Client: The target is phosphoglycolate phosphatase from Cyanobacteriota: MNQIIIFDFDGTLADTLHTVVTITNRLSGEFGYSPTNPETLAQIQNLSSWQIIQQSGISRFKLPFLLKRVISELNQDLQQIHLFPTIPEILRQLQKQNYTLYIITSNSKINVITILSRYNLVNYFKNIYSGINLFGKHKIINQLLKQEKIEPQQAIYIGDETRDINAARKSKIKSIAVSWGYNSAEVLARHHPNALISHPSELIAAIETVQGLDN

The starting minibinder is: MLTRKEEREELEARFGNAFTLGNRLIYDLEEELEDEEFSEENEENREEARALVKALKKLLREYQKEIKAVEE

Predicted starting complex, target first:
């Protein structure tokens, strides 16, 4: 029986994409590119990162400066980052059903704690694993499994990006891909997660479905 | 006056979103560079994407060094 749920944070539990889009649109006049239309945001999520850069019209010379400004602005806007609607209720339900919850993040542990504290949800997670490095999300997963003494069959990994699906596969744990974050459902499906869902309310049913796949 | 732990945590908070955004973009661009359909028109697009990946990795590595400098 799978009793261990491992969440990615940004784009899975926390709505960071909306903040990034807001910042890039705010900077568009200064850097000379076209802002993203909010009505078409879902459509651009089917595009690769390079296609988005090219469609924006930004001068390639300005890209490194834009990136540094986006990072700086995002750090100033941390208080504007919220959990996706419904996520707090789903986490409470998972705790009531005796799931042990973890977070793995490329972000810092302190940033995750800061955001969760606003919702009184920090103590719902047994631990938060931060990998501040350039490579190897599967290495962070493996560290968690080793330190927590978890067998891969006990765990399900939940994330919003293709790298989450691929890292879970490398670590031999099952995955649920969610399409409300960074990658679209179409992009995620090409990487063959064990389940693919489009709304947090589907999480508990998806977890139960994935638990049944061990046959 | 900040302790070494508080100083490290402040740097991690300051740089955390750079690691999230930077690692995501690096991953996406490296996957695209391996795709034969990435840009069949010219090598200039490949060179620019590689340069962006290199710049992102350099930035994140510099932040990692700053954090490491206060761990002792």
């Amino acid at each position: 029986m799978n009793q261990i749920i491992i969440f990615d944070f940004d784009g899975t539990l926390a709505d960071t994409l909306h903040t990034v889009v807001t910042i890039t649109n705010r900077l568009s006049g200064e850097f000379g590119y076209s802002p993203t239309n909010p009505e078409t945001l879902a459509q651009i999520q089917n595009l690769s990162s390079w296609q988005i850069i090219q469609q924006s019209g930004i001068s390639r010379f300005k890209l490194p400066f834009l990136l540094k400004r986006v990072i700086s602005e995002l750090n100033q806007d941390l208080q504007q980052i919220h959990l996706f609607p419904t996520i707090p209720e789903i986490l409470r339900q998972l705790q009531k059903q005796n799931y042990t919850l973890y977070i793995i993040t490329s972000n810092s542990k302190i940033n995750v704690i800061t955001i969760l504290s606003r919702y009184n949800l920090v103590n719902y997670f047994k631990n938060i694993y931060s990998g501040i490095n350039l490579f190897g999300k599967h290495k962070i997963i493996n560290q968690l499994l080793k330190q927590e003494k978890i067998e891969p069959q006990q765990a399900i990994y939940i994330g919003d990006e293709t790298r989450d699906i691929n890292a879970a596969r490398k670590s031999k744990i099952k995955s649920i891909a969610v399409s409300w974050g960074y990658n679209s459902a179409e992009v995620l499906a090409r990487h063959h997660p064990n389940a693919l869902i489009s709304h947090p309310s589907e999480l508990i049913a998806a977890i139960e479905t994935v638990q049944g796949l061990d046959n | 006056m900040l302790t070494r732990k508080e100083e490290r945590e402040e740097l991690e908070a300051r740089f955390g979103n750079a690691f999230t955004l930077g690692n995501r973009l690096i991953y996406d661009l490296e996957e695209e560079l391996e795709d034969e359909e990435f840009s069949e028109e010219n090598e200039e697009n490949r060179e620019e994407a590689r340069a962006l990946v290199k710049a992102l990795k350099k930035l994140l590595r510099e932040y990692q060094k700053e954090i490491k400098a206060v761990e002792e």

Consultant: Every structure and binding outcome here comes from prediction, not measurement.

Client: What happens with binder mutations Ala18 to Val and Lys57 to Glu?

Consultant: Ala18 rests against target Ile71, while Lys57 grazes target Leu134. The candidate ranks far worse, with no reliable bound arrangement. Valine may crowd the helix contact, but either mutation could be responsible.

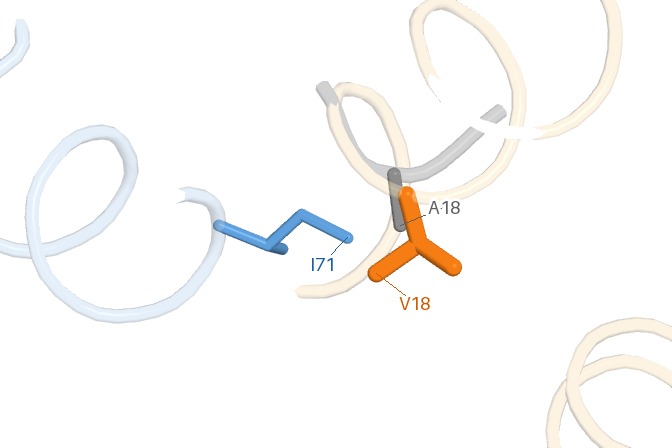
Ala18 to Val near target Ile71, with the old side chain gray, the new orange and target residues blue. Throughout, dashed lines are the polar contacts of just the one model drawn; the text counts only contacts that most of the models share.

Client: And Leu60 to Phe with Gln64 to Tyr?

Consultant: Leu60 touches target Leu134; Gln64 meets target Asn133 and hydrogen-bonds to the Ile132 backbone. Predicted binding is reduced. Phenylalanine adds target Leu67, but tyrosine loses the hydrogen bond, which may outweigh that gain.

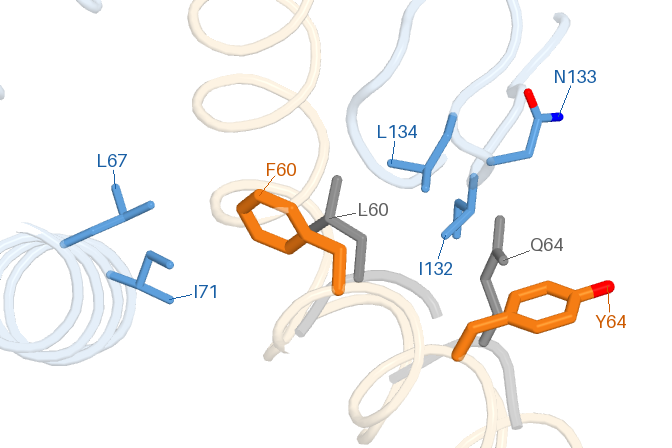
Leu60 to Phe and Gln64 to Tyr near target Leu67, Ile132 and Leu134.

Client: What about Leu21 to Met and Asp28 to Tyr?

Consultant: Leu21 brushes target Val70 and Ile71, and Asp28 hydrogen-bonds to target Ser49. Computed binding goes down sharply. No dependable complex emerges; possibly a bulky ring cannot replace that small polar contact.

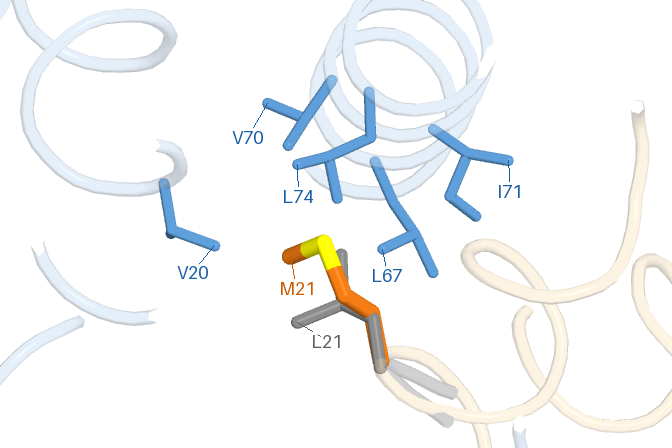
Leu21 to Met near target Val70 and Ile71.

Client: Asn17 to Thr with Glu32 to Ser?

Consultant: Asn17 touches target Leu74 and hydrogen-bonds to Asn75 and Asn107. Glu32 hydrogen-bonds to target Ser48 and the backbone of Ser49 and Trp50. This candidate ranks worse. Both replacements lose those bonds, probably for lack of reach.

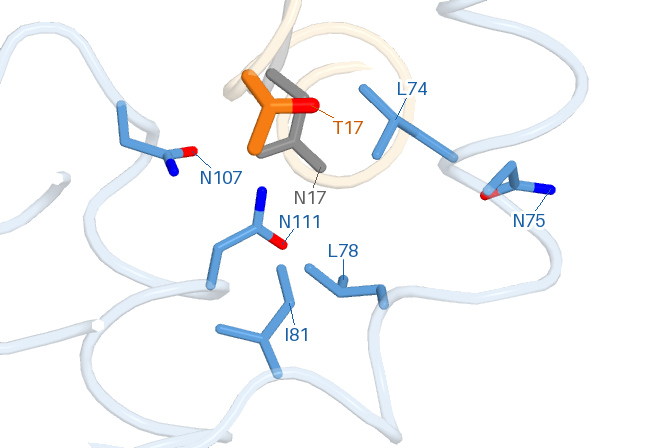
Asn17 to Thr near target Leu74, Asn75 and Asn107.

Client: How do Tyr27 to Phe and Ala49 to Glu fare?

Consultant: Tyr27 lies against target Arg163 and hydrogen-bonds to Asn166; Ala49 touches target Trp50. The result is a poorer predicted binder. Both positions keep their packing, but the hydroxyl's bond disappears and binder Phe38 leaves target Trp50. Either loss could matter.

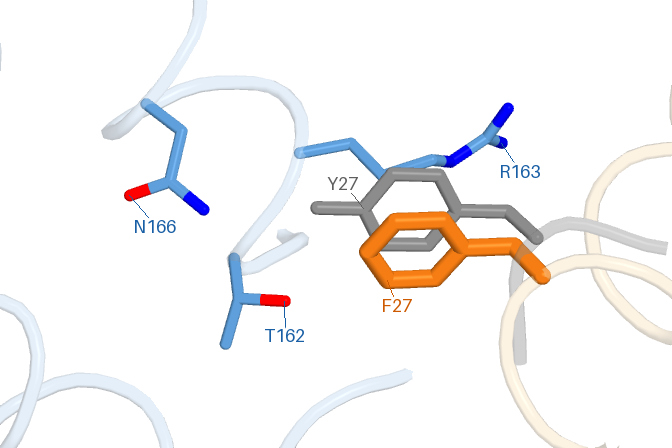
Tyr27 to Phe near target Arg163 and Asn166.

Client: Leu21 to Ser with Gln64 to Leu?

Consultant: Leu21 lightly contacts target Val70 and Ile71, and Gln64 bonds to target Ile132. Predicted binding is greatly reduced, and the binder's placement becomes uncertain. Losing hydrophobic bulk, the hydrogen bond or both may explain it.

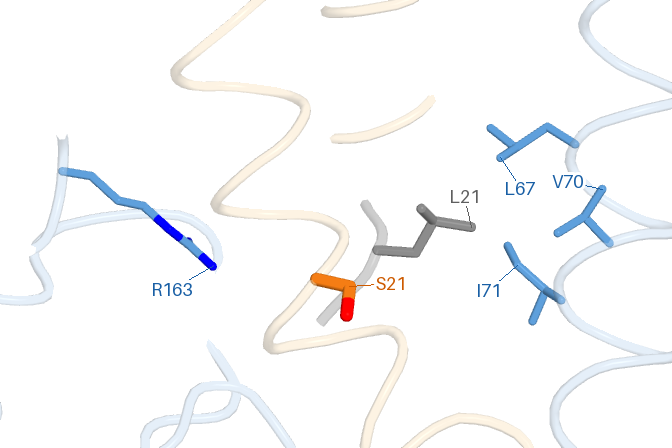
Leu21 to Ser, overlaid on the earlier pose, near target Val70 and Ile71.

Client: What about Asn45 to Asp and Lys68 to Asp?

Consultant: Asn45 hydrogen-bonds to target Gln54 and Arg60; binder Lys68 has no steady partner. Predicted binding is essentially unchanged. Asp45 keeps only the Gln54 bond, suggesting the other is dispensable.

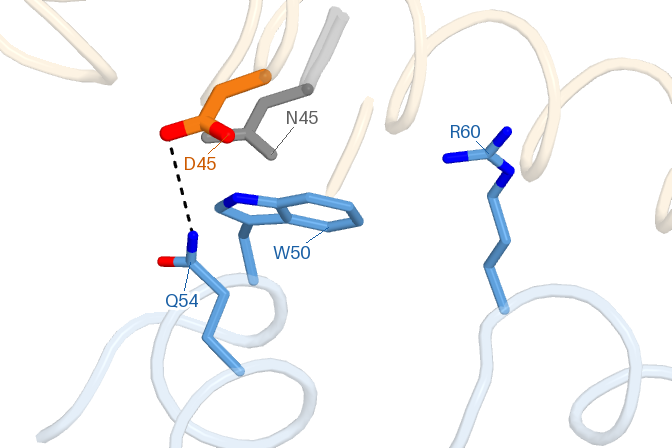
Asn45 to Asp near target Gln54 and Arg60.

Client: Asp28 to Leu, Glu32 to Gln and Ala49 to Val?

Consultant: The original residues engage the target stretch from Ser48 to Trp50. Computed binding goes down. Leu28 and Val49 make no lasting contact, and Gln32 merely leans on Trp50, so lost hydrogen bonds are a plausible cause.

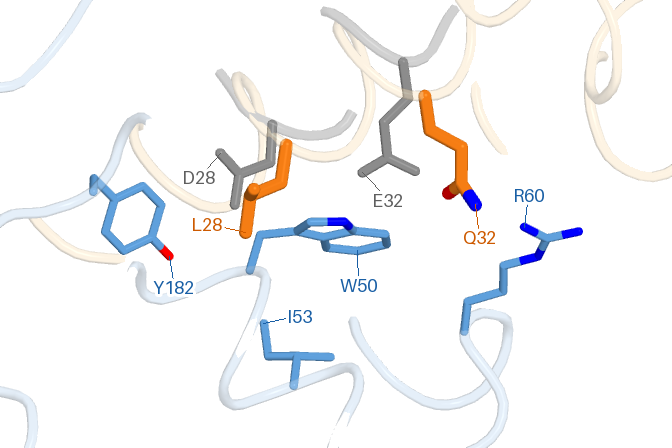
Glu32 to Gln and Asp28 to Leu, with the old binder overlaid on the new pose, near target Trp50 and Ile53.

Client: And Asn23 to Gly with Glu32 to Leu?

Consultant: Asn23 bonds to the backbone of target Asn133, and Glu32 to target Ser48 through Trp50. The candidate ranks about the same. Those bonds vanish, but Leu32 sits against Trp50, and new contacts form with target Ile110, Leu63 and Pro64. Hydrophobic packing may compensate.

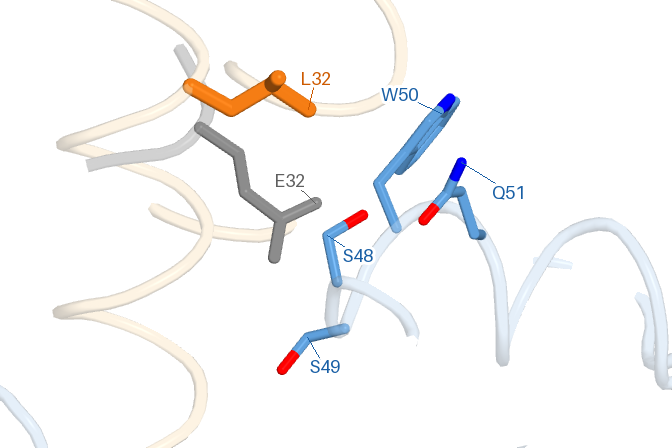
Glu32 to Leu near target Ser48 and Trp50.

Client: Leu29 to Glu and Phe38 to Leu?

Consultant: Both original side chains press against target Trp50. The pair is predicted to diminish binding severely, leaving no trustworthy pose. A charge and a smaller side chain probably cover the tryptophan ring poorly.

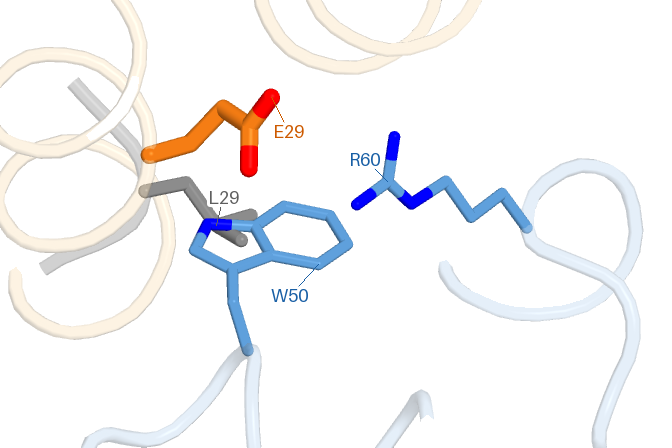
Leu29 to Glu near target Trp50 and Arg60.

Client: What about Thr20 to Val and Leu59 to Met?

Consultant: Thr20 hydrogen-bonds to target Asp10 and Asn107; Leu59 touches target Lys68. This candidate ranks better and replaces the starting sequence as the working design. Binder Val20 nestles against target Asp10, Ser106 and Asn107, Met59 keeps its partner, and binder Leu52 gains target Leu63. Valine may fill threonine's space without the cost of burying a hydroxyl, though neither mutation is isolated.

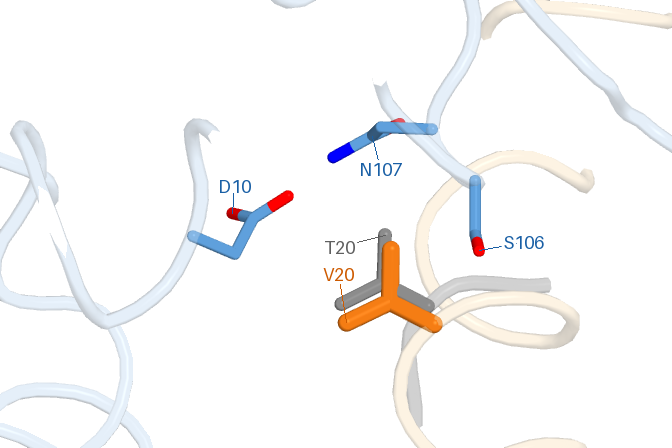
Thr20 to Val near target Asp10, Ser106 and Asn107.

Client: Glu32 to Thr with Leu52 to Arg?

Consultant: Glu32 still bonds to target Ser48 through Trp50, and Leu52 touches target Leu63. Computed binding falls far below that of the working design. No convincing complex forms, perhaps because arginine brings charge to a hydrophobic patch.

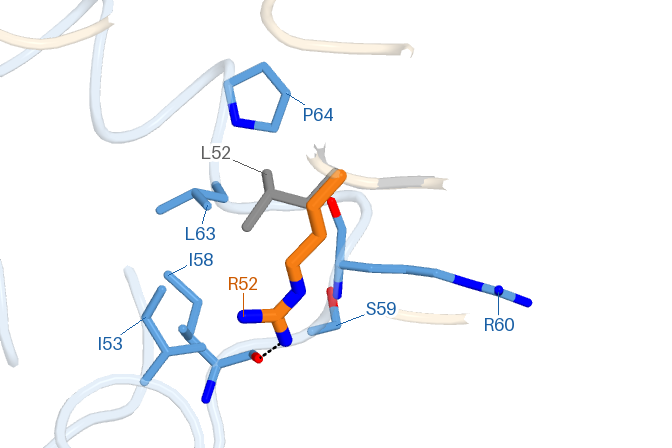
Leu52 to Arg near target Arg60 and Leu63.

Client: How about Phe19 to Leu and Glu32 to Arg?

Consultant: Phe19 rests on target Ile132, and Glu32 has those same hydrogen bonds. This is a poorer predicted binder. Leu19 adds target Ser106, but Arg32 only lies against target Trp50, and bonds to target Asn75 also disappear. The polar losses may outweigh the new packing.

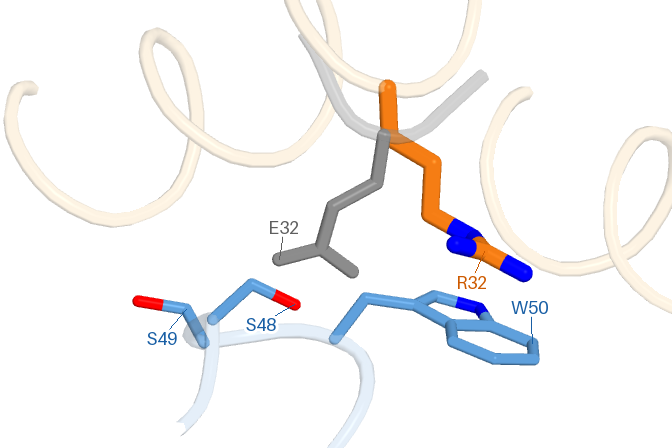
Glu32 to Arg near target Ser48, Ser49 and Trp50.

Client: Ala18 to Met with Phe19 to Ile?

Consultant: Ala18 and Phe19 touch target Ile71 and Ile132, respectively. The candidate ranks far worse. Both contacts survive and Ile19 adds target Ser106, while hydrogen bonds elsewhere to target Asn75 and Ser48 are lost. Crowding at binder position 18 is possible, but the contacts hardly explain so large a drop.

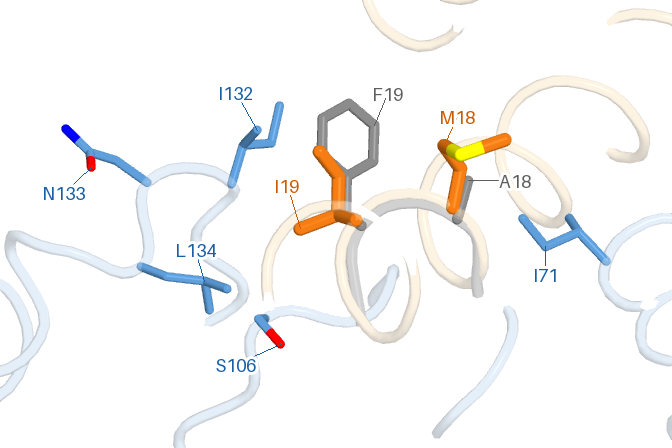
Phe19 to Ile and Ala18 to Met near target Ile71 and Ile132.

Client: And Asn17 to Phe with Leu21 to Ile?

Consultant: Asn17 meets target Leu74 and bonds to Asn75 and Asn107; Leu21 now touches target Leu67. Predicted binding is improved, so both mutations join the working design. Phe17 contacts target Thr16, Leu74, Leu78, Ile81 and Asn107, while Ile21 only skims the surface. Filling this largely hydrophobic pocket plausibly repays the lost bonds, although isoleucine may contribute.

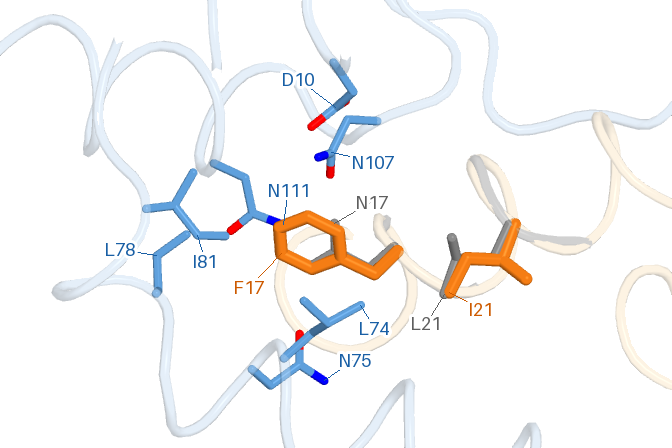
Asn17 to Phe and Leu21 to Ile near target Leu74, Leu78 and Ile81.

Client: Ala18 to Gly, Leu25 to Met and Ala55 to Met?

Consultant: Ala18 touches target Ile71, Leu25 touches target Leu67, and Ala55 has no steady partner. Together the mutations are predicted to boost binding, and all are kept. Met25 spans target Ser49, Ile53 and Leu67, Met55 reaches target Pro64, and Gly18 scarcely meets Ile71. Broader packing may offset the backbone hydrogen bonds that binder Glu32 and Arg14 lose.

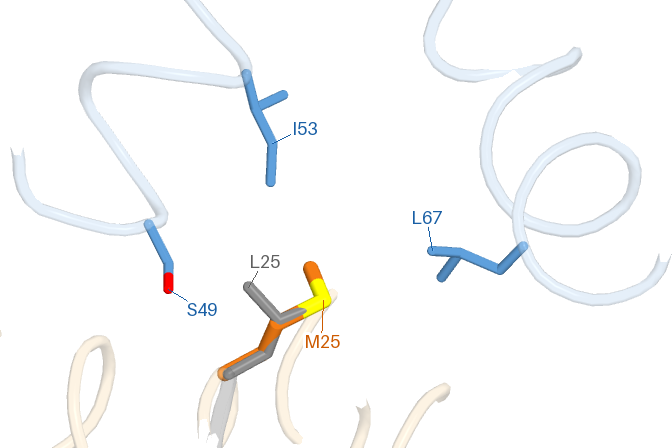
Leu25 to Met near target Ser49, Ile53 and Leu67.

Client: What about Leu52 to Ile and Tyr63 to Phe?

Consultant: Leu52 contacts target Leu63, while binder Tyr63 grazes target Lys68 and Ile71. Computed binding stays about level, so the working design stands. Ile52 adds target Ile53 and Phe63 settles against Ile71, apparently without net benefit.

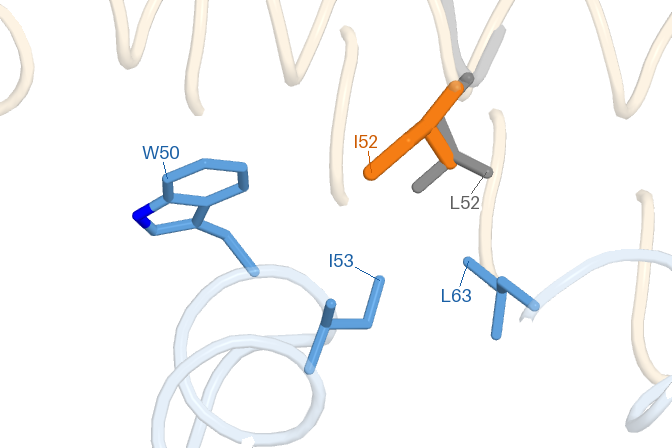
Leu52 to Ile near target Ile53 and Leu63.

Client: Ala49 to Val with Leu52 to Ile?

Consultant: Ala49 touches target Trp50, and Leu52 target Leu63. The candidate ranks about the same and is not kept. Val49 retains its partner, and Ile52 adds target Trp50, Ile53 and Arg60. This patch may already be adequately packed.

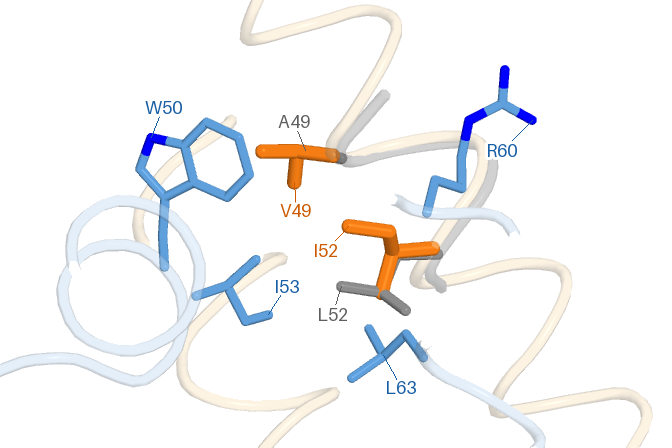
Leu52 to Ile and Ala49 to Val near target Trp50, Ile53, Arg60 and Leu63.

Client: Which design ranks best overall?

Consultant: It carries Asn17 to Phe, Ala18 to Gly, Thr20 to Val, Leu21 to Ile, Leu25 to Met, Ala55 to Met and Leu59 to Met. It ranks far better than the start, with a confidently predicted interface: MLTRKEEREELEARFGFGFVIGNRMIYDLEEELEDEEFSEENEENREEARALVKMLKKMLREYQKEIKAVEE

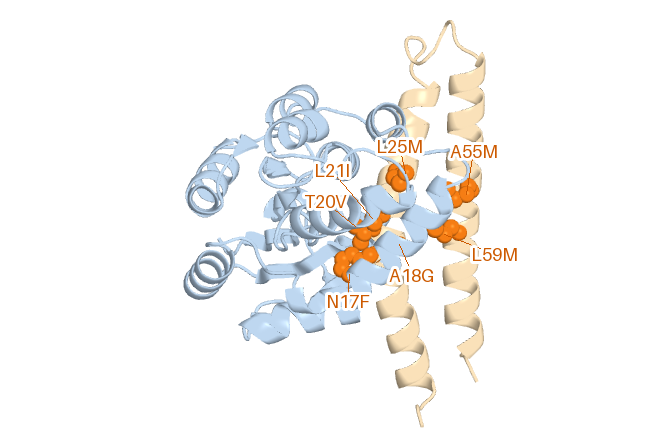
The final complex, with the target pale blue, the binder pale orange and changed side chains as orange spheres.

Client: What does this target want from a binder?

Consultant: The predictions favor hydrophobic packing from both helices, though grouped mutations leave individual credit uncertain. On the binder's first helix, that means an aromatic at 17 for the pocket around target Leu78, a tiny residue at 18, valine at 20, a branched hydrophobe at 21 and methionine at 25. On the second, nonpolar side chains at 52, 55 and 59 cover target Leu63, Pro64 and Ile71.

They also favor keeping binder Leu29 and Phe38 against target Trp50, and binder Phe19 and Gln64 against target Ile132. Retained polar links join binder Arg24, Tyr27, Asp28 and Glu48 to target Glu161, Asn166, Ser49 and Arg60, respectively. Glutamate suits binder position 32, though leucine appears tolerable.

The binder changes to avoid, on these predictions, are bulk at 18, charge at 29 or 52, and giving up hydrogen bonds without compensating packing.